Mutational analysis of a nanobody designed against cytochrome oxidase assembly factor 4

The target is cytochrome oxidase assembly factor 4 from Saccharomyces cerevisiae: MSETGETSEYYKQALEEYKEVQEDEDPDVWDTRISKTGCYVENLALQLCHAETGDWRQCFNEMALFRKCWEKNGNRERVSTVDVDGTTSKDSEKKK

The starting nanobody, numbered sequentially along its chain, is: EVQLVESGGGLVQPGGSLRLSCAASGRLSSLKMMAWYRQAPGKGRELVAGIYSRVLIKYADSVKGRFTISRDNAKNTLYLQMNSLRPEDTAVYYCAAESLSSYGGSLSNENYYDYWGQGTLVTVSS

Backbone model:
Amino acid sequence: MSETGETSEYYKQALEEYKEVQEDEDPDVWDTRISKTGCYVENLALQLCHAETGDWRQCFNEMALFRKCWEKNGNRERVSTVDVDGTTSKDSEKKK
Amino acid sequence: EVQLVESGGGLVQPGGSLRLSCAASGRLSSLKMMAWYRQAPGKGRELVAGIYSRVLIKYADSVKGRFTISRDNAKNTLYLQMNSLRPEDTAVYYCAAESLSSYGGSLSNENYYDYWGQGTLVTVSS
Repeated sequence: MSETGETSEYYKQALEEYKEVQEDEDPDVWDTRISKTGCYVENLALQLCHAETGDWRQCFNEMALFRKCWEKNGNRERVSTVDVDGTTSKDSEKKK
Repeated sequence: EVQLVESGGGLVQPGGSLRLSCAASGRLSSLKMMAWYRQAPGKGRELVAGIYSRVLIKYADSVKGRFTISRDNAKNTLYLQMNSLRPEDTAVYYCAAESLSSYGGSLSNENYYDYWGQGTLVTVSS
């Protein structure tokens, strides 16, 4: 049974780009904003996949990597804003 | 607002080379997605080469191995090196860019590009 780890060419490309971004003396607005999320590489990998394929259904691996990173870095509130149609996230399960 | 101006087109014999440049005015640093499109007589515009950031590059199958796209953010310039040119490469070549990455841009979808140059003619003829 071969092990087919979660390997994304877009993740590898994004990692390479991130190294260059970290060396940049004049970071652009996009790089600054995304770096603040803690998920620059995962975000860029997802963007690269869609930029090339035009079809997010071919990007499930990259999406999964991004979601894991997003939750790990405490960015969950942005994911849950979709629920502001007012019906679901009862404040976070905080309520008993 | 960004203006894009192409240059470097001309007449060249088959097998020859040309280098296209696209000079941008304004702040290129917010343009993550840029591309070269071309329009041959009787056809719609089609992607030739696109670049997202500095690392993702996509080429039309018909130009792979012959054309190279690159960008120089410091000079606000996008380049297309065209080698081994063929008569079917004859077209008006356009530079295009997306002003903001909003979500899910696609290099091959011309509707994601907000800025377009006026075009530069490349003619490959023996």

All structures and effects on binding described here are computed, and none has been measured.

The first mutant combines p.Ser53Arg in CDR2 with p.Glu98Gln in CDR3, and the calculation favors it by a wide margin. The starting nanobody cannot be placed reliably on the target, whereas this one takes up a defined position. Its Arg53 lies against target Glu17, forms salt bridges with Glu17 and Asp31, and hydrogen-bonds to Tyr40. A long, positively charged side chain plausibly suits this acidic site. Binder Gln98 makes no lasting contact, but it removes a negative charge, so the credit cannot be apportioned. The mutant becomes the incumbent, the design on which further mutations are made.

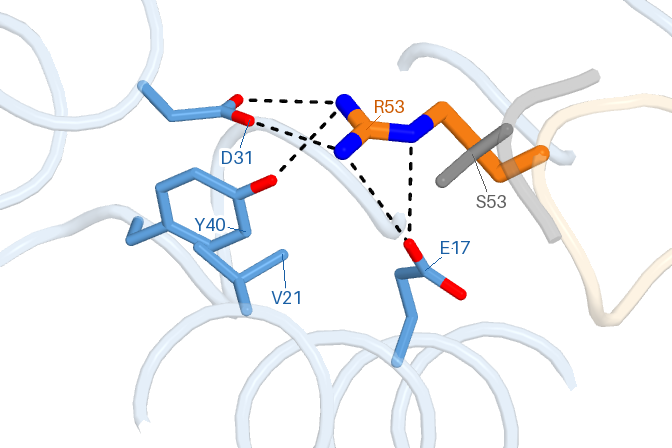
Binder p.Ser53Arg, with the old side chain in gray, the new one in orange, and target Glu17, Val21, Asp31 and Tyr40 in blue. Dashes in these pictures mark polar contacts in a single prediction; the text goes by what most predictions agree on, which may be fewer bonds.

With p.Leu56Asn in CDR2 and p.Leu107Ile in CDR3, predicted binding is much weaker. In the incumbent, Leu56 rests against target Leu48 and Glu52, while binder Leu107 shares a main-chain hydrogen bond with target Ala51. The mutant has no dependable placement. Polar asparagine may spoil the hydrophobic contact, or β-branched isoleucine may distort the backbone, and neither is retained.

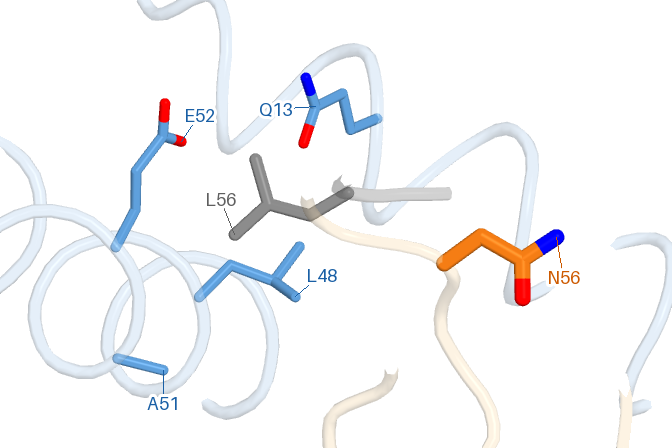
Binder p.Leu56Asn beside target Gln13, Leu48, Ala51 and Glu52.

A mutant carrying p.Lys32Met in CDR1 with p.Tyr103Pro and p.Ser106Asn in CDR3 is disfavored by the calculation. Binder Lys32 only grazes target Gln47, whereas methionine settles against target Trp30. Proline gives up the packing of binder Tyr103 against target Asp85 and Lys90, and binder Asn106 makes only marginal contacts. The nanobody also moves, gaining a salt bridge from its Arg53 to target Asp28 but losing hydrogen bonds from its Arg27 and Ser30 to the target's Asp26 backbone and Asp28, respectively. The new contacts apparently fail to repay those lost.

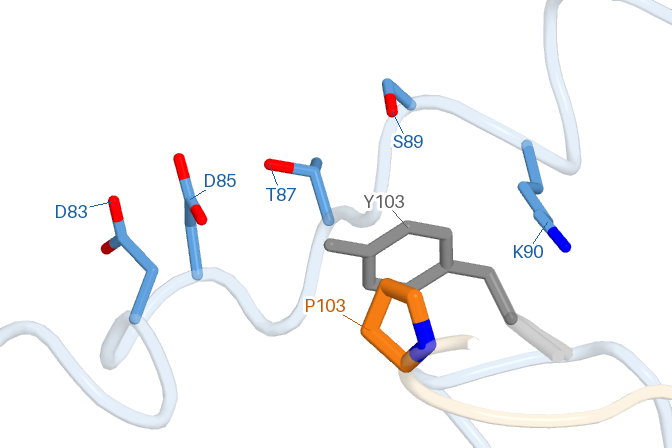
Binder p.Tyr103Pro with target Asp83, Asp85, Thr87, Ser89 and Lys90.

When only p.Lys32Met and p.Ser106Asn are made, predicted binding is essentially unchanged. Binder Met32 again meets target Trp30, and binder Asn106 fits more closely against target Gly54 than serine does. A similar displacement breaks the same CDR1 hydrogen bonds, so gains and losses seem to cancel. Comparison with the preceding mutant suggests that Pro103 carries a cost in this background. The incumbent stands.

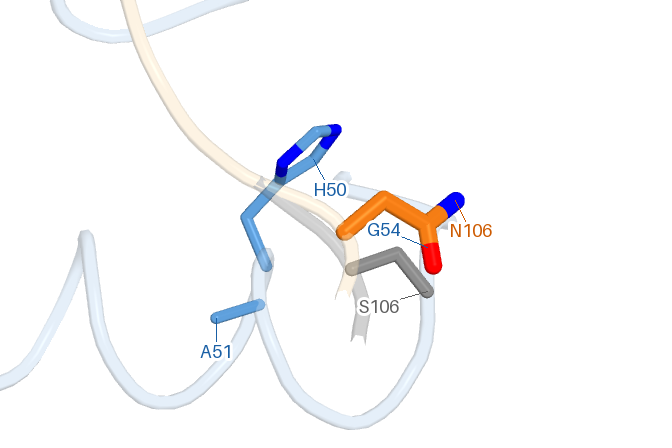
Binder p.Ser106Asn near target His50, Ala51 and Gly54.

The CDR3 combination of p.Tyr103Pro, p.Ser106Asn and p.Tyr112Asp is slightly favored. Binder Asn106 sits against target Gly54, but neither Pro103 nor Asp112 keeps a persistent contact. The packing of Tyr103 is gone, as are the light touch of binder Tyr112 on target His50 and the hydrogen bond from the binder's Gly105 backbone to that histidine. The contacts do not explain the gain, which might arise from loop conformation. All three mutations pass into the new incumbent.

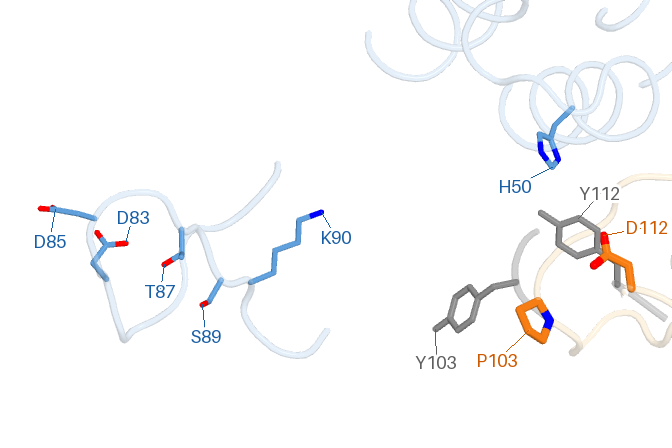
Binder p.Tyr103Pro and p.Tyr112Asp with target His50, Asp83, Asp85, Thr87, Ser89 and Lys90.

On its own, p.Ser30Arg in CDR1 makes predicted binding slightly stronger. Serine merely brushes target Asp28, whereas arginine reaches target Asp26 and forms a salt bridge. The modest benefit probably reflects an added positive charge facing this acidic loop of the target. This mutant is now the incumbent.

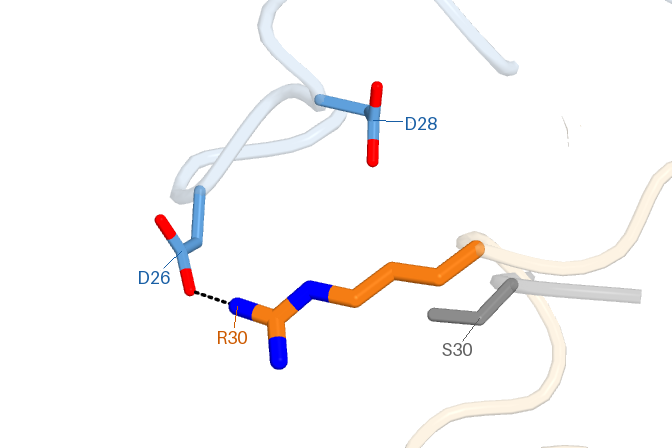
Binder p.Ser30Arg beside target Asp26 and Asp28.

Introducing p.Arg53His, p.Val55Ser and p.Gly104Thr together gives a strongly disfavored mutant. Binder His53 hydrogen-bonds to target Glu17 and Asp31, but being shorter and mostly neutral, it lacks arginine's salt bridges and bond to Tyr40. Binder Ser55 trades valine's packing against target Gln13, Glu17 and Leu48 for additional hydrogen bonds, and binder Thr104 meets target Trp56. The nanobody shifts, and its Arg27 and Arg30 lose their salt bridges. Hydrogen bonds seem a poor substitute for charge pairing and packing here, although no mutation is isolated.

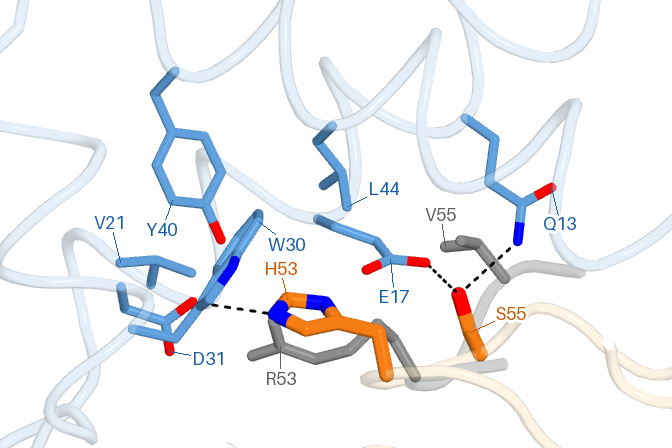
Binder p.Arg53His and p.Val55Ser among target Gln13, Glu17, Val21, Trp30, Asp31, Tyr40 and Leu44.

Pairing p.Arg27Lys in CDR1 with p.Lys58His in CDR2 weakens predicted binding. Binder Arg27 bridges target Asp24 and Asp26, whereas lysine, lacking the broad guanidinium group, holds only Asp26. Binder Lys58 donates a hydrogen bond to the backbone of target Glu52, a residue that histidine scarcely reaches. Salt bridges from binder Arg30 to target Asp26 and from binder Arg54 to target Glu20 also disappear, apparently outweighing new contacts elsewhere.

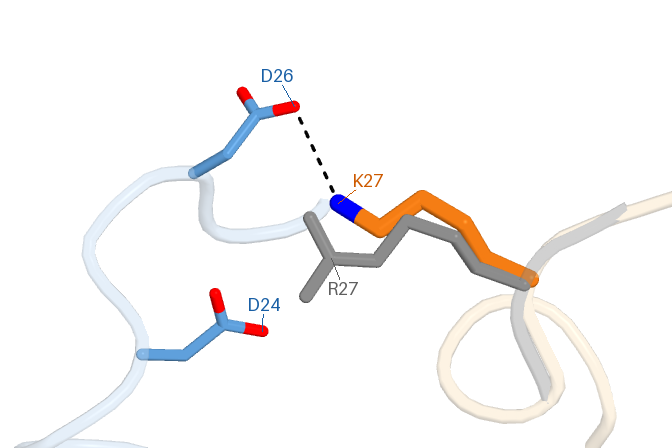
Binder p.Arg27Lys beside target Asp24 and Asp26.

The CDR2 mutations p.Tyr52Leu and p.Leu56Asn are, together, heavily disfavored by the calculation. The incumbent's Tyr52 hydrogen-bonds to target Gln47 and lies against Leu48 and Ala51, while its Leu56 also covers target Leu48. Leucine cannot supply tyrosine's hydroxyl, asparagine is poorly suited to a nonpolar patch, and no reliable complex emerges. Both mutants containing Asn56 thus lose their placement, which casts suspicion on that residue without isolating it.

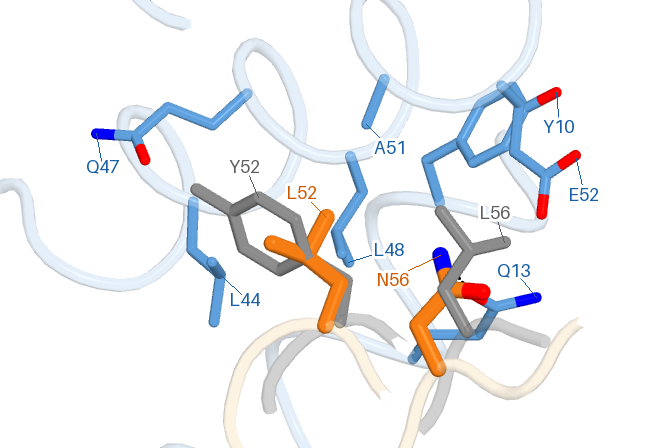
Binder p.Tyr52Leu and p.Leu56Asn with target Tyr10, Gln13, Leu44, Gln47, Leu48, Ala51 and Glu52.

For p.Arg30Tyr alone, predicted binding is much weaker. Tyrosine leans on target Asp28 and forfeits the salt bridge to Asp26. Since serine also lacks that bridge and is only slightly behind arginine, its loss is unlikely to be the whole explanation. Binder Arg54 additionally loses its packing, salt bridge and backbone hydrogen bond with target Glu17, suggesting that accommodating the ring disturbs CDR2.

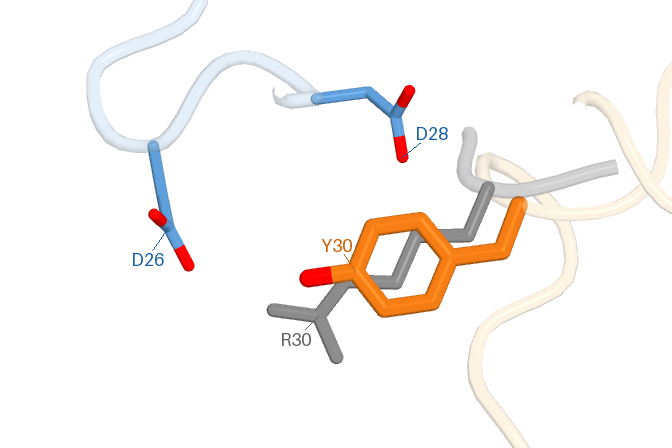
Binder p.Arg30Tyr near target Asp26 and Asp28.

The mutant bearing p.Val55Lys and p.Gly105Ile is strongly disfavored. In the incumbent, Val55 nestles among target Gln13, Glu17 and Leu48, and binder Gly105 skims target His50 and Ala51. The mutant cannot be positioned with confidence, so any explanation is tentative. Lysine may fit the valine site poorly despite the nearby acids, or isoleucine may crowd a close approach that glycine permits.

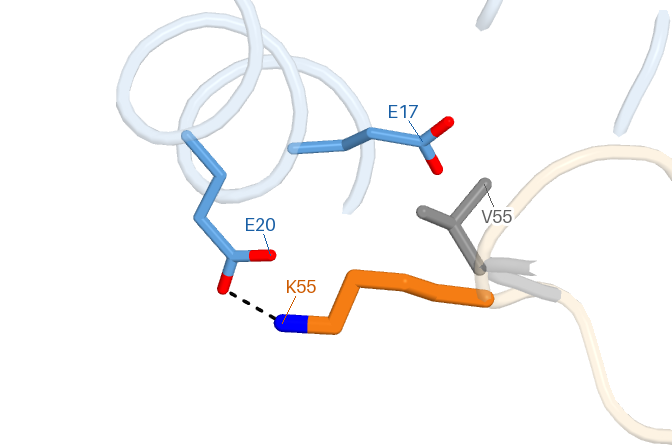
Binder p.Val55Lys with target Glu17 and Glu20, the old binder superimposed on the new pose.

The single mutation p.Pro103Gly leaves predicted binding far weaker. Neither residue has a stable contact with the target, so direct interactions at this position offer no explanation. The nanobody nevertheless repositions, bringing its Lys32 to target Asp28 and Trp30 while its Arg27 and Arg30 lose their salt bridges. Glycine allows more backbone freedom than either proline or the original tyrosine, and a looser CDR3 may support the incumbent's orientation less well.

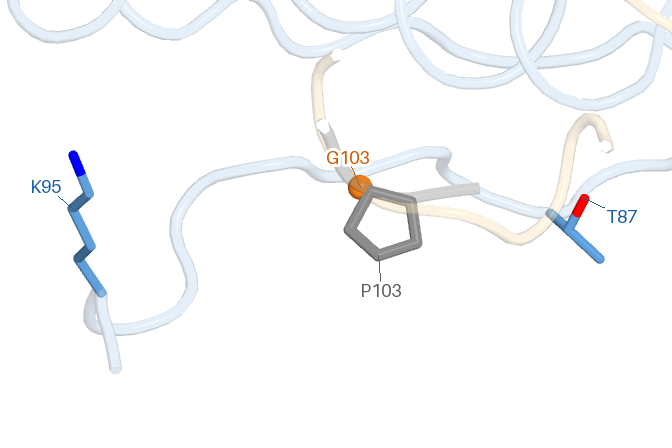
Binder p.Pro103Gly with target Thr87 and Lys95.

Combining p.Arg53Asn with p.Asn106Tyr is disfavored by a large margin. Binder Asn53 still touches and hydrogen-bonds to target Glu17, but the salt bridges with Glu17 and Asp31 and the bond to Tyr40 are lost. Binder Tyr106 spreads over target Glu52, Thr53 and Gly54, where asparagine makes only light contact in this incumbent. The binding orientation changes, and binder Arg27 loses its salt bridges. Extra packing in CDR3 seems unable to replace these charged interactions.

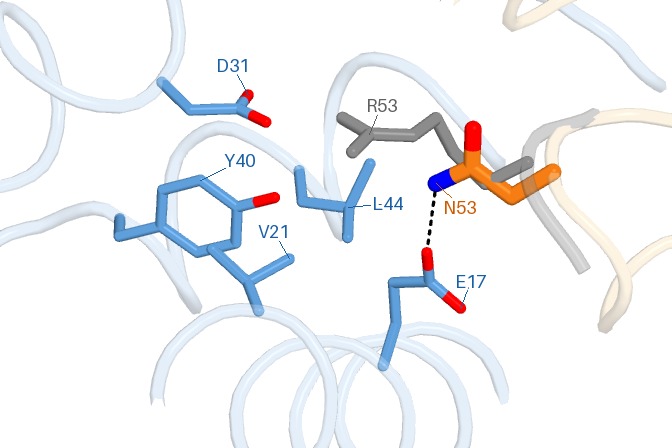
Binder p.Arg53Asn among target Glu17, Val21, Asp31, Tyr40 and Leu44.

When CDR2 receives p.Arg53Tyr, p.Val55Asn and p.Leu56Thr, predicted binding is much weaker. No credible arrangement of the complex is found. The mutations remove the charge that pairs with target Glu17 and Asp31, and put polar residues in place of the aliphatic side chains against target Leu48. Any of these changes could contribute.

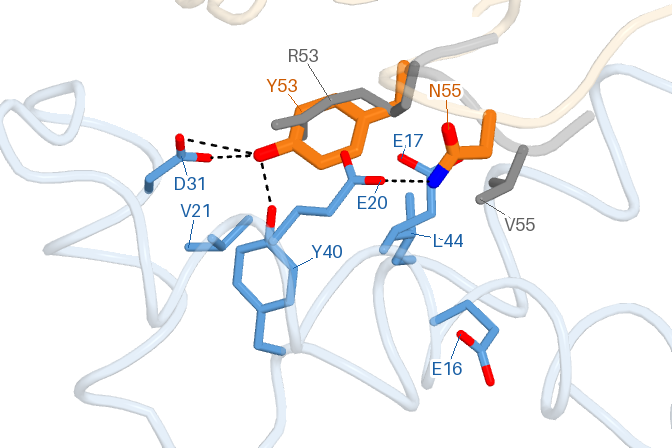
Binder p.Arg53Tyr and p.Val55Asn with target Glu16, Glu17, Glu20, Val21, Asp31, Tyr40 and Leu44.

A mutant with p.Val55Tyr and p.Gly104Thr is disfavored by the calculation. Binder Tyr55 retains contact with target Gln13 and Glu17 and adds a hydrogen bond to Glu20, but leaves Leu48. Binder Thr104 reaches target Trp56, where glycine has no regular partner. The nanobody is displaced, however, and its Arg27 and Arg30 lose their salt bridges, so the larger residues may gain local contacts at the expense of the overall fit.

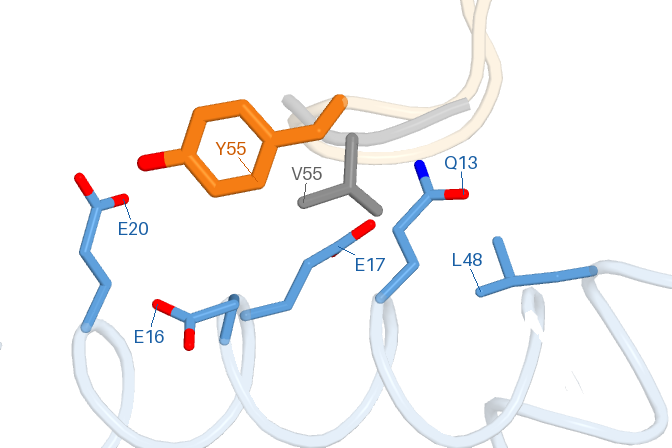
Binder p.Val55Tyr beside target Gln13, Glu16, Glu17, Glu20 and Leu48.

Together, p.Arg30Gly, p.Met34Ile and the reversion p.Asn106Ser make predicted binding far weaker. Glycine abolishes the salt bridge to target Asp26. Binder residue 34 has no sustained contact in either form, and Ser106 grazes target His50, Ala51 and Gly54 much as asparagine does. As the nanobody moves, its Arg27 loses its salt bridges and its Arg53 no longer lies against target Glu17. A change in CDR1 conformation could compound the lost charge, but the individual effects are unresolved.

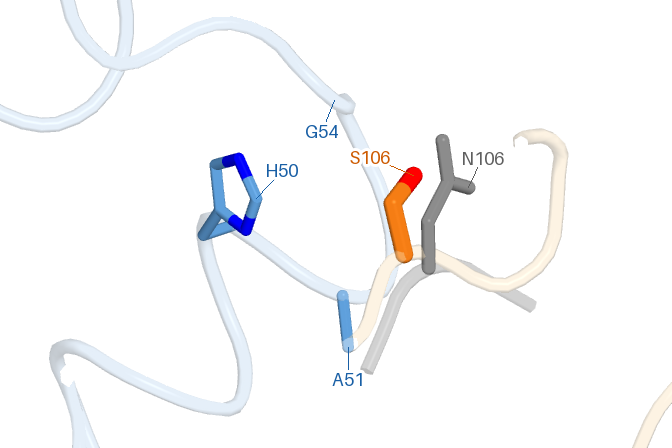
Binder p.Asn106Ser near target His50, Ala51 and Gly54.

With p.Arg27Tyr and p.Val55Arg, the mutant is disfavored relative to the incumbent. Binder Tyr27 keeps no hold on target Asp24 or Asp26. Binder Arg55 gains a salt bridge with target Glu20 but gives up valine's backbone hydrogen bond to Gln13 and its packing against Leu48. In the altered orientation, binder Arg30 parts from target Asp26, and binder Arg53 loses its bond to target Tyr40. The position of a positive charge therefore seems to matter, even when the net charge is preserved.

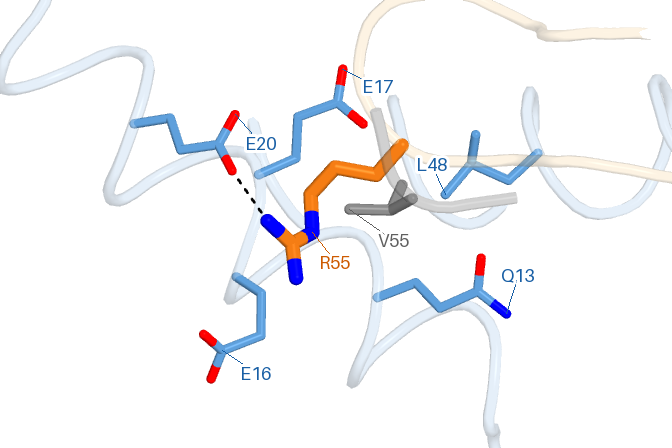
Binder p.Val55Arg beside target Gln13, Glu16, Glu17, Glu20 and Leu48.

The best design overall is the incumbent carrying p.Ser30Arg, p.Ser53Arg, p.Glu98Gln, p.Tyr103Pro, p.Ser106Asn and p.Tyr112Asp. Its predicted binding is far stronger than that of the starting nanobody, although the interface is modelled with only moderate confidence.

Its sequence is: EVQLVESGGGLVQPGGSLRLSCAASGRLSRLKMMAWYRQAPGKGRELVAGIYRRVLIKYADSVKGRFTISRDNAKNTLYLQMNSLRPEDTAVYYCAAQSLSSPGGNLSNENDYDYWGQGTLVTVSS

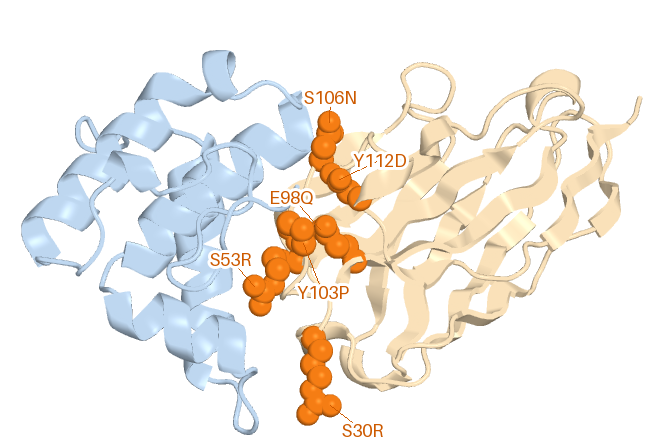
The whole final complex, with the target in pale blue, the binder in pale orange, and side chains that differ from the start as orange spheres.

Against this target, the predictions favor a binder that combines well-placed arginines with nonpolar packing, chiefly through CDR2. Binder Arg53 engages target Glu17, Asp31 and Tyr40, and binder Arg54 pairs with target Glu17 and Glu20. Beside them, the binder's aromatic Tyr52, compact Val55 and aliphatic Leu56 surround target Leu48, while its Lys58 reaches the backbone of target Glu52. In CDR1, arginines at positions 27 and 30 suit the target loop containing Asp24 and Asp26. CDR3 supplies Leu107 against target Ala51, and Leu100 and Ser101 against target Trp30, although the preferences at positions 100 and 101 are untested.

The calculation disfavors tyrosine at binder position 30 and glycine at 103, each as a single mutation. Combined mutations also argue, less directly, against removing arginine from position 27 or 53, placing polar or larger residues at 55, or making 56 polar. New local contacts repeatedly fail to strengthen predicted binding when the nanobody shifts and CDR1 loses salt bridges, so the favored designs are those that hold the acidic loop and the helical surface of the target at the same time.